Designing a minibinder against a DUF1476 family protein from Tropicimonas

The helices of this Tropicimonas DUF1476 family protein expose hydrophobic side chains among many acidic and basic ones. A binder has to cover those greasy surfaces while giving the neighbouring charges either a partner or access to water.

Target sequence: MSLNDFNQAAHLERSKMALFKHRQKSIEAKFARDEELEFQVRIRSLRFVASWAALLKGDPENGVDRLVERLIREHMRAPGDDSAIAILQEHLGDLADESLLRRKLDEFLQDARAVVLYDKAG

Starting binder, 76 residues: MSEEELRELYELALDKVEEMAEEFGFDDFEDDEEMMEEFEELFEEAVEISEEEGRDSSEVPYYVLYLFKLKLKKRQ

Here is the predicted structure of the unmutated complex.
């Protein structure tokens, strides 16, 4: 089955099973919570660093979203700071050196962790 | 990835996107052909990356959620 054919079938099946999905989702969320939290923190930090980079460079608002999209996609393919550093170096050029980029990524990771944990508490 | 796991991931991703879409003021998300096509395109992409790179499949719903959020912002 292709993913497209799967999507069509899953869409139809979802209409029939929405009620029971709620109970299964609660169980699965509990079991996988720590890994999901870490991924959420990482993605949120990429949004923060993209906003900072766009402000530093003077990008229009839609440029932030494009940079965020690129950072998220590349993080999925190559997790860790190196992929983000490479993208940010390409985007910012001489506006930021690697030392600054690593400091900002760490700062935004801490900020993102606080936000994600606060949202879950609240 | 098994068909059962794919179905679970699809349903979870769709639930998250629907909840977020309602927060953006988009009701009846599943009745919008264009939005459903965009969602499914992202889902296919996320699954492919997860399998190709050996990533934890639990990341799939969040990949879809966060990238679909960017698409909704463009519609506003």
């Amino acid at each position: 089955m292709s993913l497209n054919d799967f999507n069509q079938a899953a869409h139809l099946e979802r209409s029939k099973m929405a009620l029971f999905k709620h109970r299964q989702k609660s169980i699965e969320a509990k079991f996988a919570r720590d890994e999901e939290l870490e991924f959420q923190v990482r993605i949120r930090s990429l949004r923060f660093v993209a906003s900072w980079a766009a402000l530093l460079k003077g990008d229009p608002e839609n440029g932030v979203d494009r940079l965020v999209e690129r950072l998220i996609r590349e993080h999925m393919r190559a997790p860790g700071d190196d992929s983000a550093i490479a993208i940010l170096q390409e985007h910012l050029g001489d506006l930021a050196d690697e030392s600054l980029l690593r400091r900002k990524l760490d700062e935004f990771l801490q900020d993102a962790r606080a936000v994600v944990l606060y949202d879950k508490a609240g | 990835m098994s068909e059962e796991e794919l179905r679970e991931l699809y349903e979870l991703a769709l639930d998250k996107v629907e909840e977020m879409a309602e927060e953006f003021g988009f009701d009846d998300f599943e009745d919008d052909e264009e939005m459903m096509e965009e969602f499914e395109e992202l889902f296919e992409e996320a699954v492919e990356i997860s399998e190709e790179e050996g990533r934890d499949s639990s990341e799939v719903p969040y990949y879809v959620l966060y990238l679909f959020k960017l698409k909704l912002k463009k519609r506003q």

At the start, the binder's helix 1 and part of helix 2 lay against the target's N-terminal segment. Helix 2 also reached target R73, M76 and R77, while helix 3 ran across target F39, I43 and I72. All structures, and the effect of every change, were computed rather than measured.

1. With L14->F, in helix 1, the binder was predicted to bind about as well as the starting design. Both side chains rested against target R14, so the aromatic ring found no new partner, and binder E30 lost contact with target H11. The starting design remained the running best.

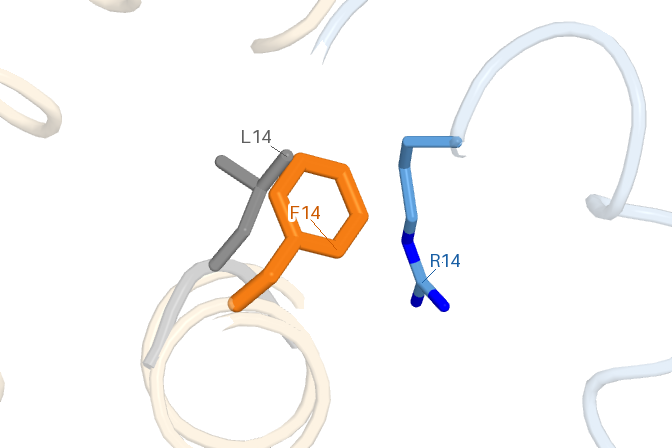
L14->F beside target R14, with the old side chain gray, the new one orange and target residues blue. Here and below, any dashes link polar atoms that lie close in one sampled model; the description keeps to bonds found in a majority of the models.

2. E45->D, in helix 2, made the modelled interface deteriorate and was dropped. The glutamate had formed a salt bridge with target R73, whereas the mutant could not be placed reliably on the target. Aspartate keeps the charge but is one methylene shorter, which suggests that reach mattered.

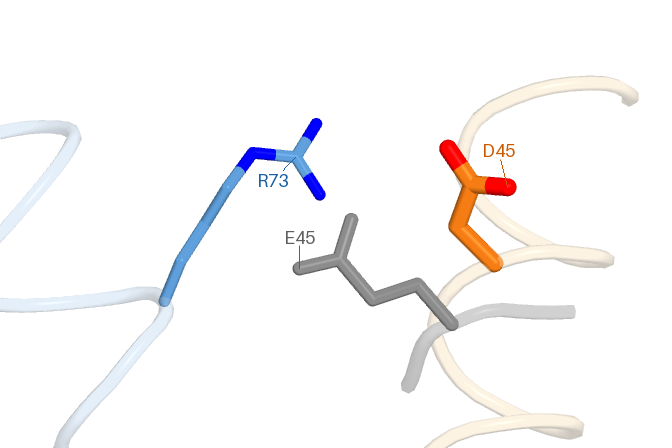
E45->D with target R73.

3. The I49->Y mutant, also in helix 2, was predicted to bind worse and was set aside. Isoleucine had nestled against target M76 and R77, but with tyrosine the binding arrangement became uncertain. The long ring may have fitted poorly where a compact, branched side chain had sat.

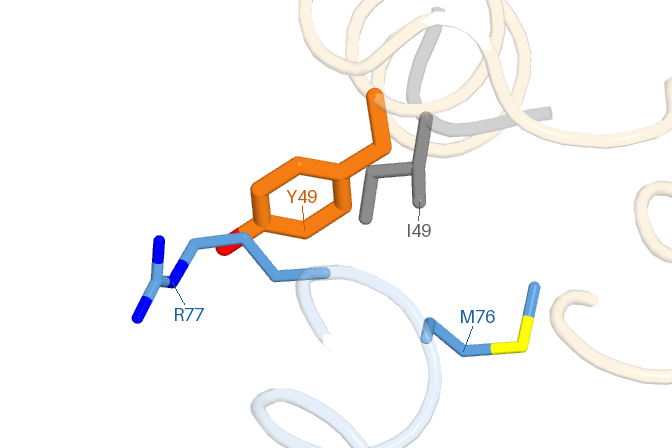
I49->Y with target M76 and R77.

4. With S57->P, at the start of helix 3, the modelled interface improved, giving a new running best. Neither residue touched the target consistently. Elsewhere, binder L12 gained contact with target E28, and binder E30 left target H11. Proline restricts the backbone and is often comfortable in a helix's first turn, so it may have helped indirectly by positioning the helices.

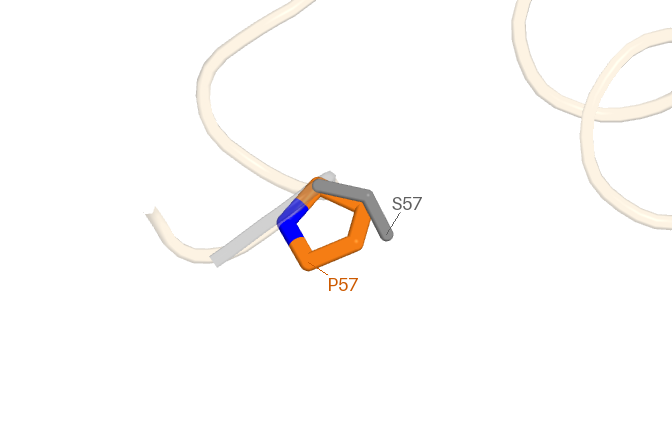
S57->P, with no target residue near enough to be drawn.

5. E45->L was predicted to bind far worse than the running best and was discarded. It removed the carboxylate that had paired with target R73, and no dependable complex emerged. Hydrophobic bulk apparently could not stand in for that charge pair.

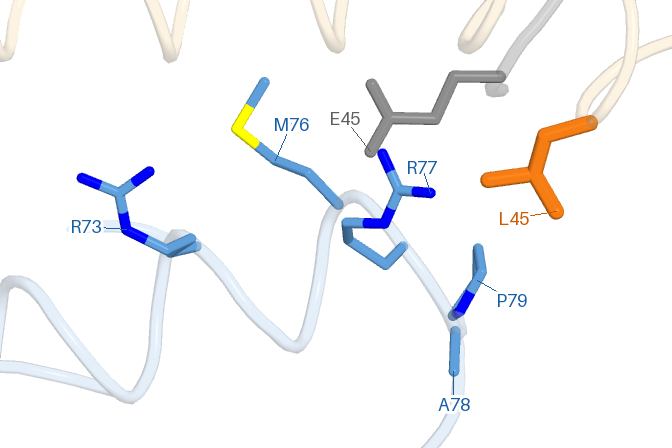
E45->L with target R73, M76, R77, A78 and P79.

6. After Y66->D, in helix 3, the modelled interface deteriorated, so tyrosine stayed. Its ring had covered target I43, while the mutant's position on the target was uncertain. A short, charged side chain was probably a poor partner for this hydrophobic spot.

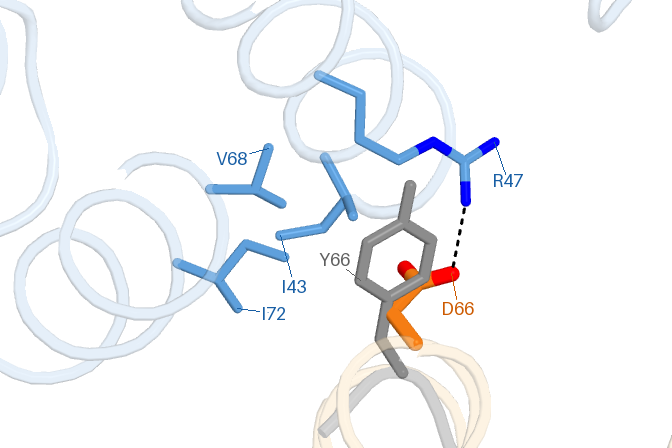
Y66->D with target I43, R47, V68 and I72.

7. E45->G made the modelled interface deteriorate sharply and was not kept. No side chain remained to reach target R73, and the binder had no reliable placement. Glycine can also loosen a helix, but the three replacements together pointed to a need for both glutamate's charge and its length.

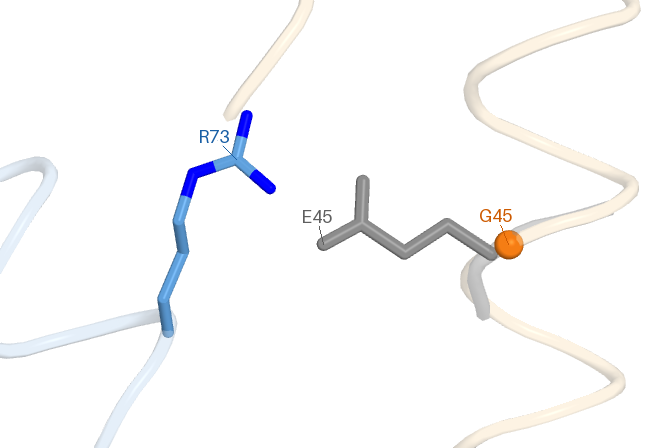
E45->G laid onto the earlier design's pose, with target R73.

8. The Y62->V mutant, in helix 3, was predicted to bind far better and became the running best. Valine gave up tyrosine's hydrogen bond to target E36 but still lay against target E36, F39 and Q40. Target E36 gained a salt bridge with binder K16 and a hydrogen bond from binder S58 to its backbone, while binder L12 reached target I27. The smaller side chain plausibly let neighbouring parts of the binder settle closer.

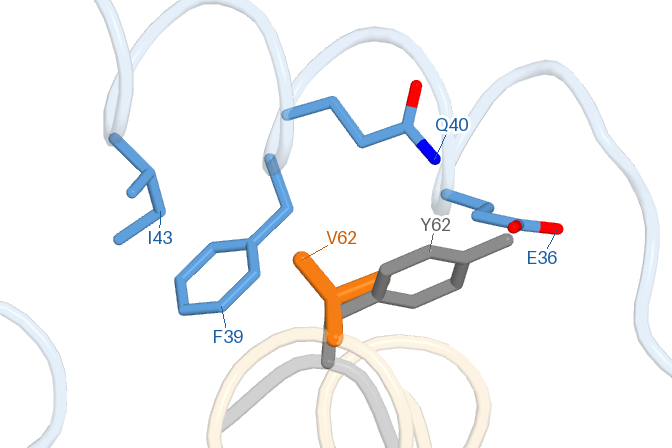
Y62->V with target E36, F39, Q40 and I43.

9. With E59->F, in helix 3, predicted binding was much worse, and the running best stood. Glutamate had leaned on target F39, and the mutant yielded no trustworthy arrangement. Two aromatic rings can pair well, but here the added bulk or the lost charge may have outweighed any such benefit.

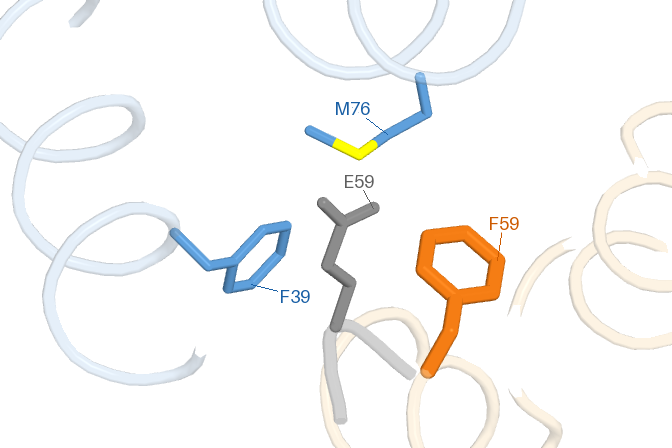
E59->F with target F39 and M76.

10. D56->N, in the loop before helix 3, was predicted to bind worse and was dropped. Asparagine stayed against target E35 and relieved a close approach of two negative charges. However, binder E5 and E8 left target F31, and binder S58 lost its hydrogen bond to the backbone of target E36. These losses seemingly outweighed both that relief and a new contact between binder E11 and target F20.

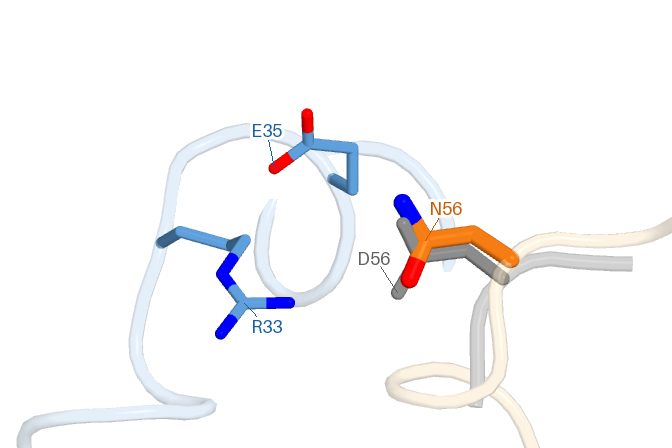
D56->N with target R33 and E35.

11. With E8->F, in helix 1, the modelled interface deteriorated greatly, so glutamate was retained. It had touched target I27, K30 and F31, forming a salt bridge with the lysine. Phenylalanine kept only target I27 and F31, and the binder shifted. Binder E5 took over the salt bridge, but binder L12 came away from target I27 and E28. The original charge pair may have held helix 1 in register.

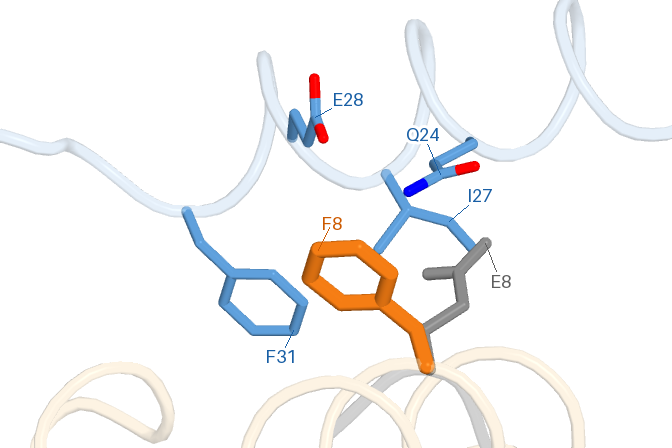
E8->F, with the old binder laid onto the new pose, beside target Q24, I27, E28 and F31.

12. K74->R, near the end of helix 3, improved the modelled interface and was carried forward. Lysine had only grazed target E69, and arginine sat near the like-charged target R66, so the local contacts did not explain the gain. Farther away, binder L12 and S58 met target F31, and binder D56 formed a salt bridge with target R33. In exchange, binder E8 left target F31, binder K16 lost its bridge to target E36, and binder Y63 lost its hydrogen bond to target R73.

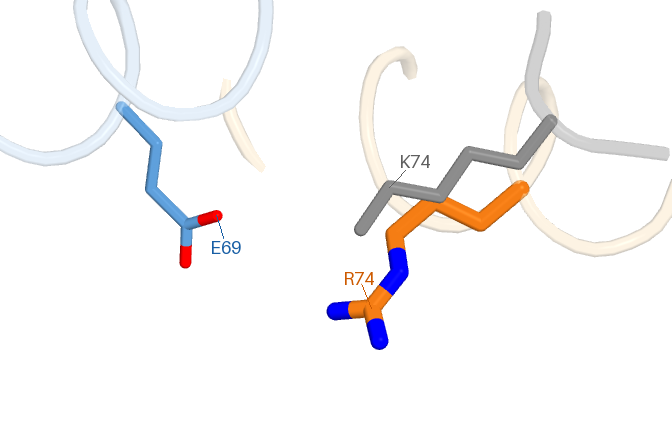
K74->R with target E69.

13. The L12->V mutant, in helix 1, was predicted to bind far worse and was set aside. Leucine had spanned target I27, E28 and F31, whereas valine made no lasting contact. Binder E5 and L9 also left target F31, and binder E8 lost its bridge to target K30, although binder K16 regained its bridge to target E36. Valine was probably too short to anchor this helix.

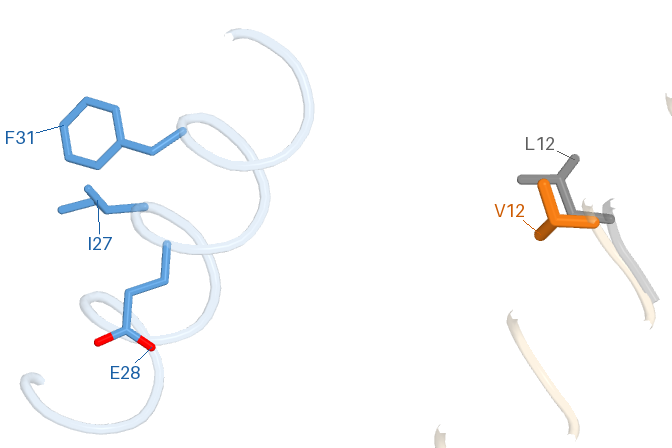
L12->V with target I27, E28 and F31.

14. V62->M caused a large deterioration in the modelled interface, and valine stayed. Methionine touched the same target residues, E36, F39 and Q40, but binder S58 lost its packing and hydrogen bond with target E36. Binder D15 lost a hydrogen bond to target Q24 and approached the like-charged target E28. Like tyrosine, the longer side chain may have propped the surfaces apart.

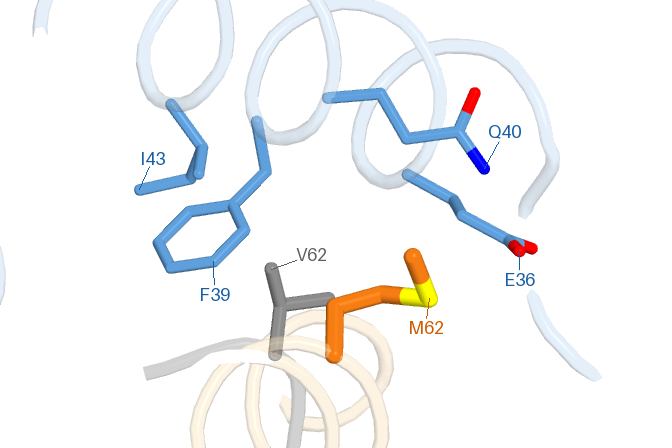
V62->M with target E36, F39, Q40 and I43.

15. E59->F, now made on the running best that carried R74, was again predicted to bind far worse and was discarded. Where glutamate had rested on target F39, phenylalanine once more left the binder's placement in doubt. This suggested that the difficulty lay with the change itself.

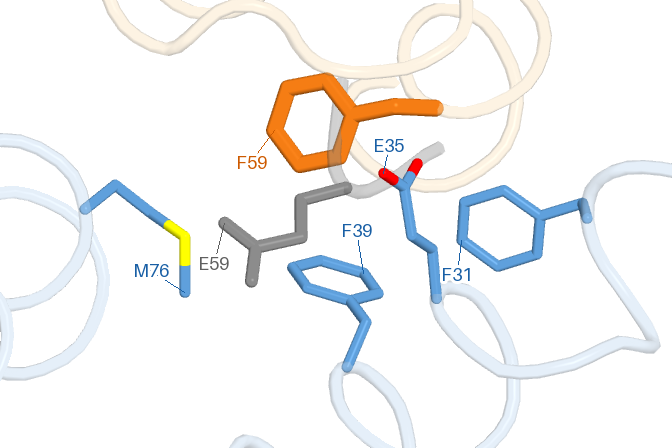
E59->F with target F31, E35, F39 and M76.

16. With V62->A, the modelled interface deteriorated steeply, leaving the running best unchanged. Alanine kept contact with target F39 but no longer reached target E36 or Q40, and a new contact between binder S58 and target R33 did not compensate. If tyrosine and methionine overfilled this site, alanine seemingly underfilled it.

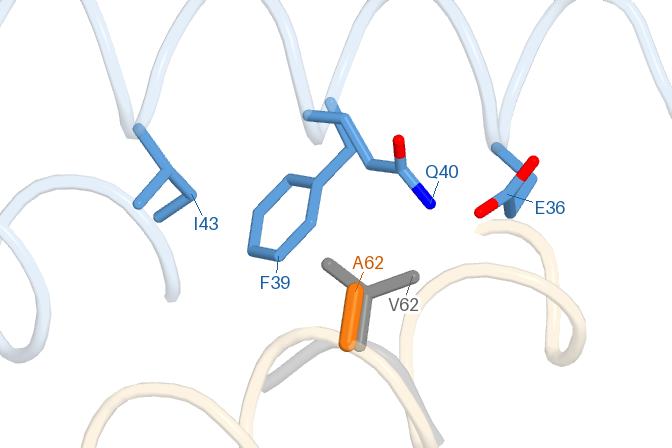
V62->A with target E36, F39, Q40 and I43.

The best design overall carried S57->P/Y62->V/K74->R. It was predicted to bind far better than the starting design, with a confidently modelled interface in which helix 1 now lay along the target stretch from R23 to F31.

Final binder: MSEEELRELYELALDKVEEMAEEFGFDDFEDDEEMMEEFEELFEEAVEISEEEGRDPSEVPVYVLYLFKLKLKRRQ

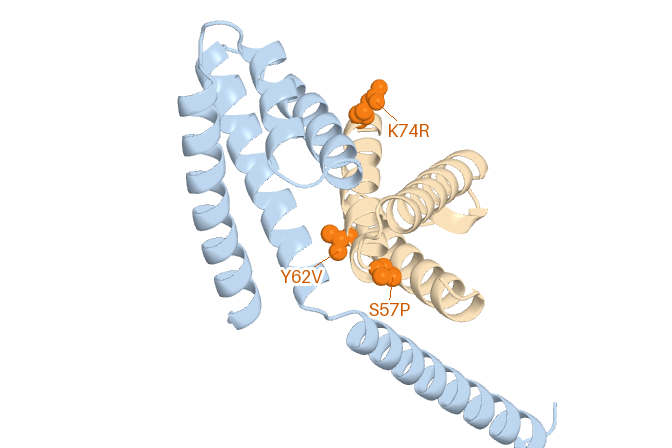
The whole final complex, with the target pale blue, the binder pale orange and the side chains that differ from the start as orange spheres.

The predictions favored a binder that covered the target's hydrophobic patches with closely sized side chains. On helix 3, that meant a compact valine at position 62 against target E36, F39 and Q40, and a tyrosine at 66 over target I43. Binder Y63, L67 and L70 extended this surface but were never varied. On helices 1 and 2, the favored residues were a leucine at 12, long enough to span target I27 to F31, and an isoleucine at 49 against target M76 and R77.

Around these patches, the predictions favored acidic binder residues: E45 for target R73, E8 for target K30, D56 for target R33, and E59 alongside target F39. They also favored proline at 57 and arginine at 74, perhaps for indirect reasons. They argued against aromatic rings at binder positions 8, 49 and 59, against shortening L12 or E45, against removing the charge of E45 or D56, and against going larger or smaller than valine at 62.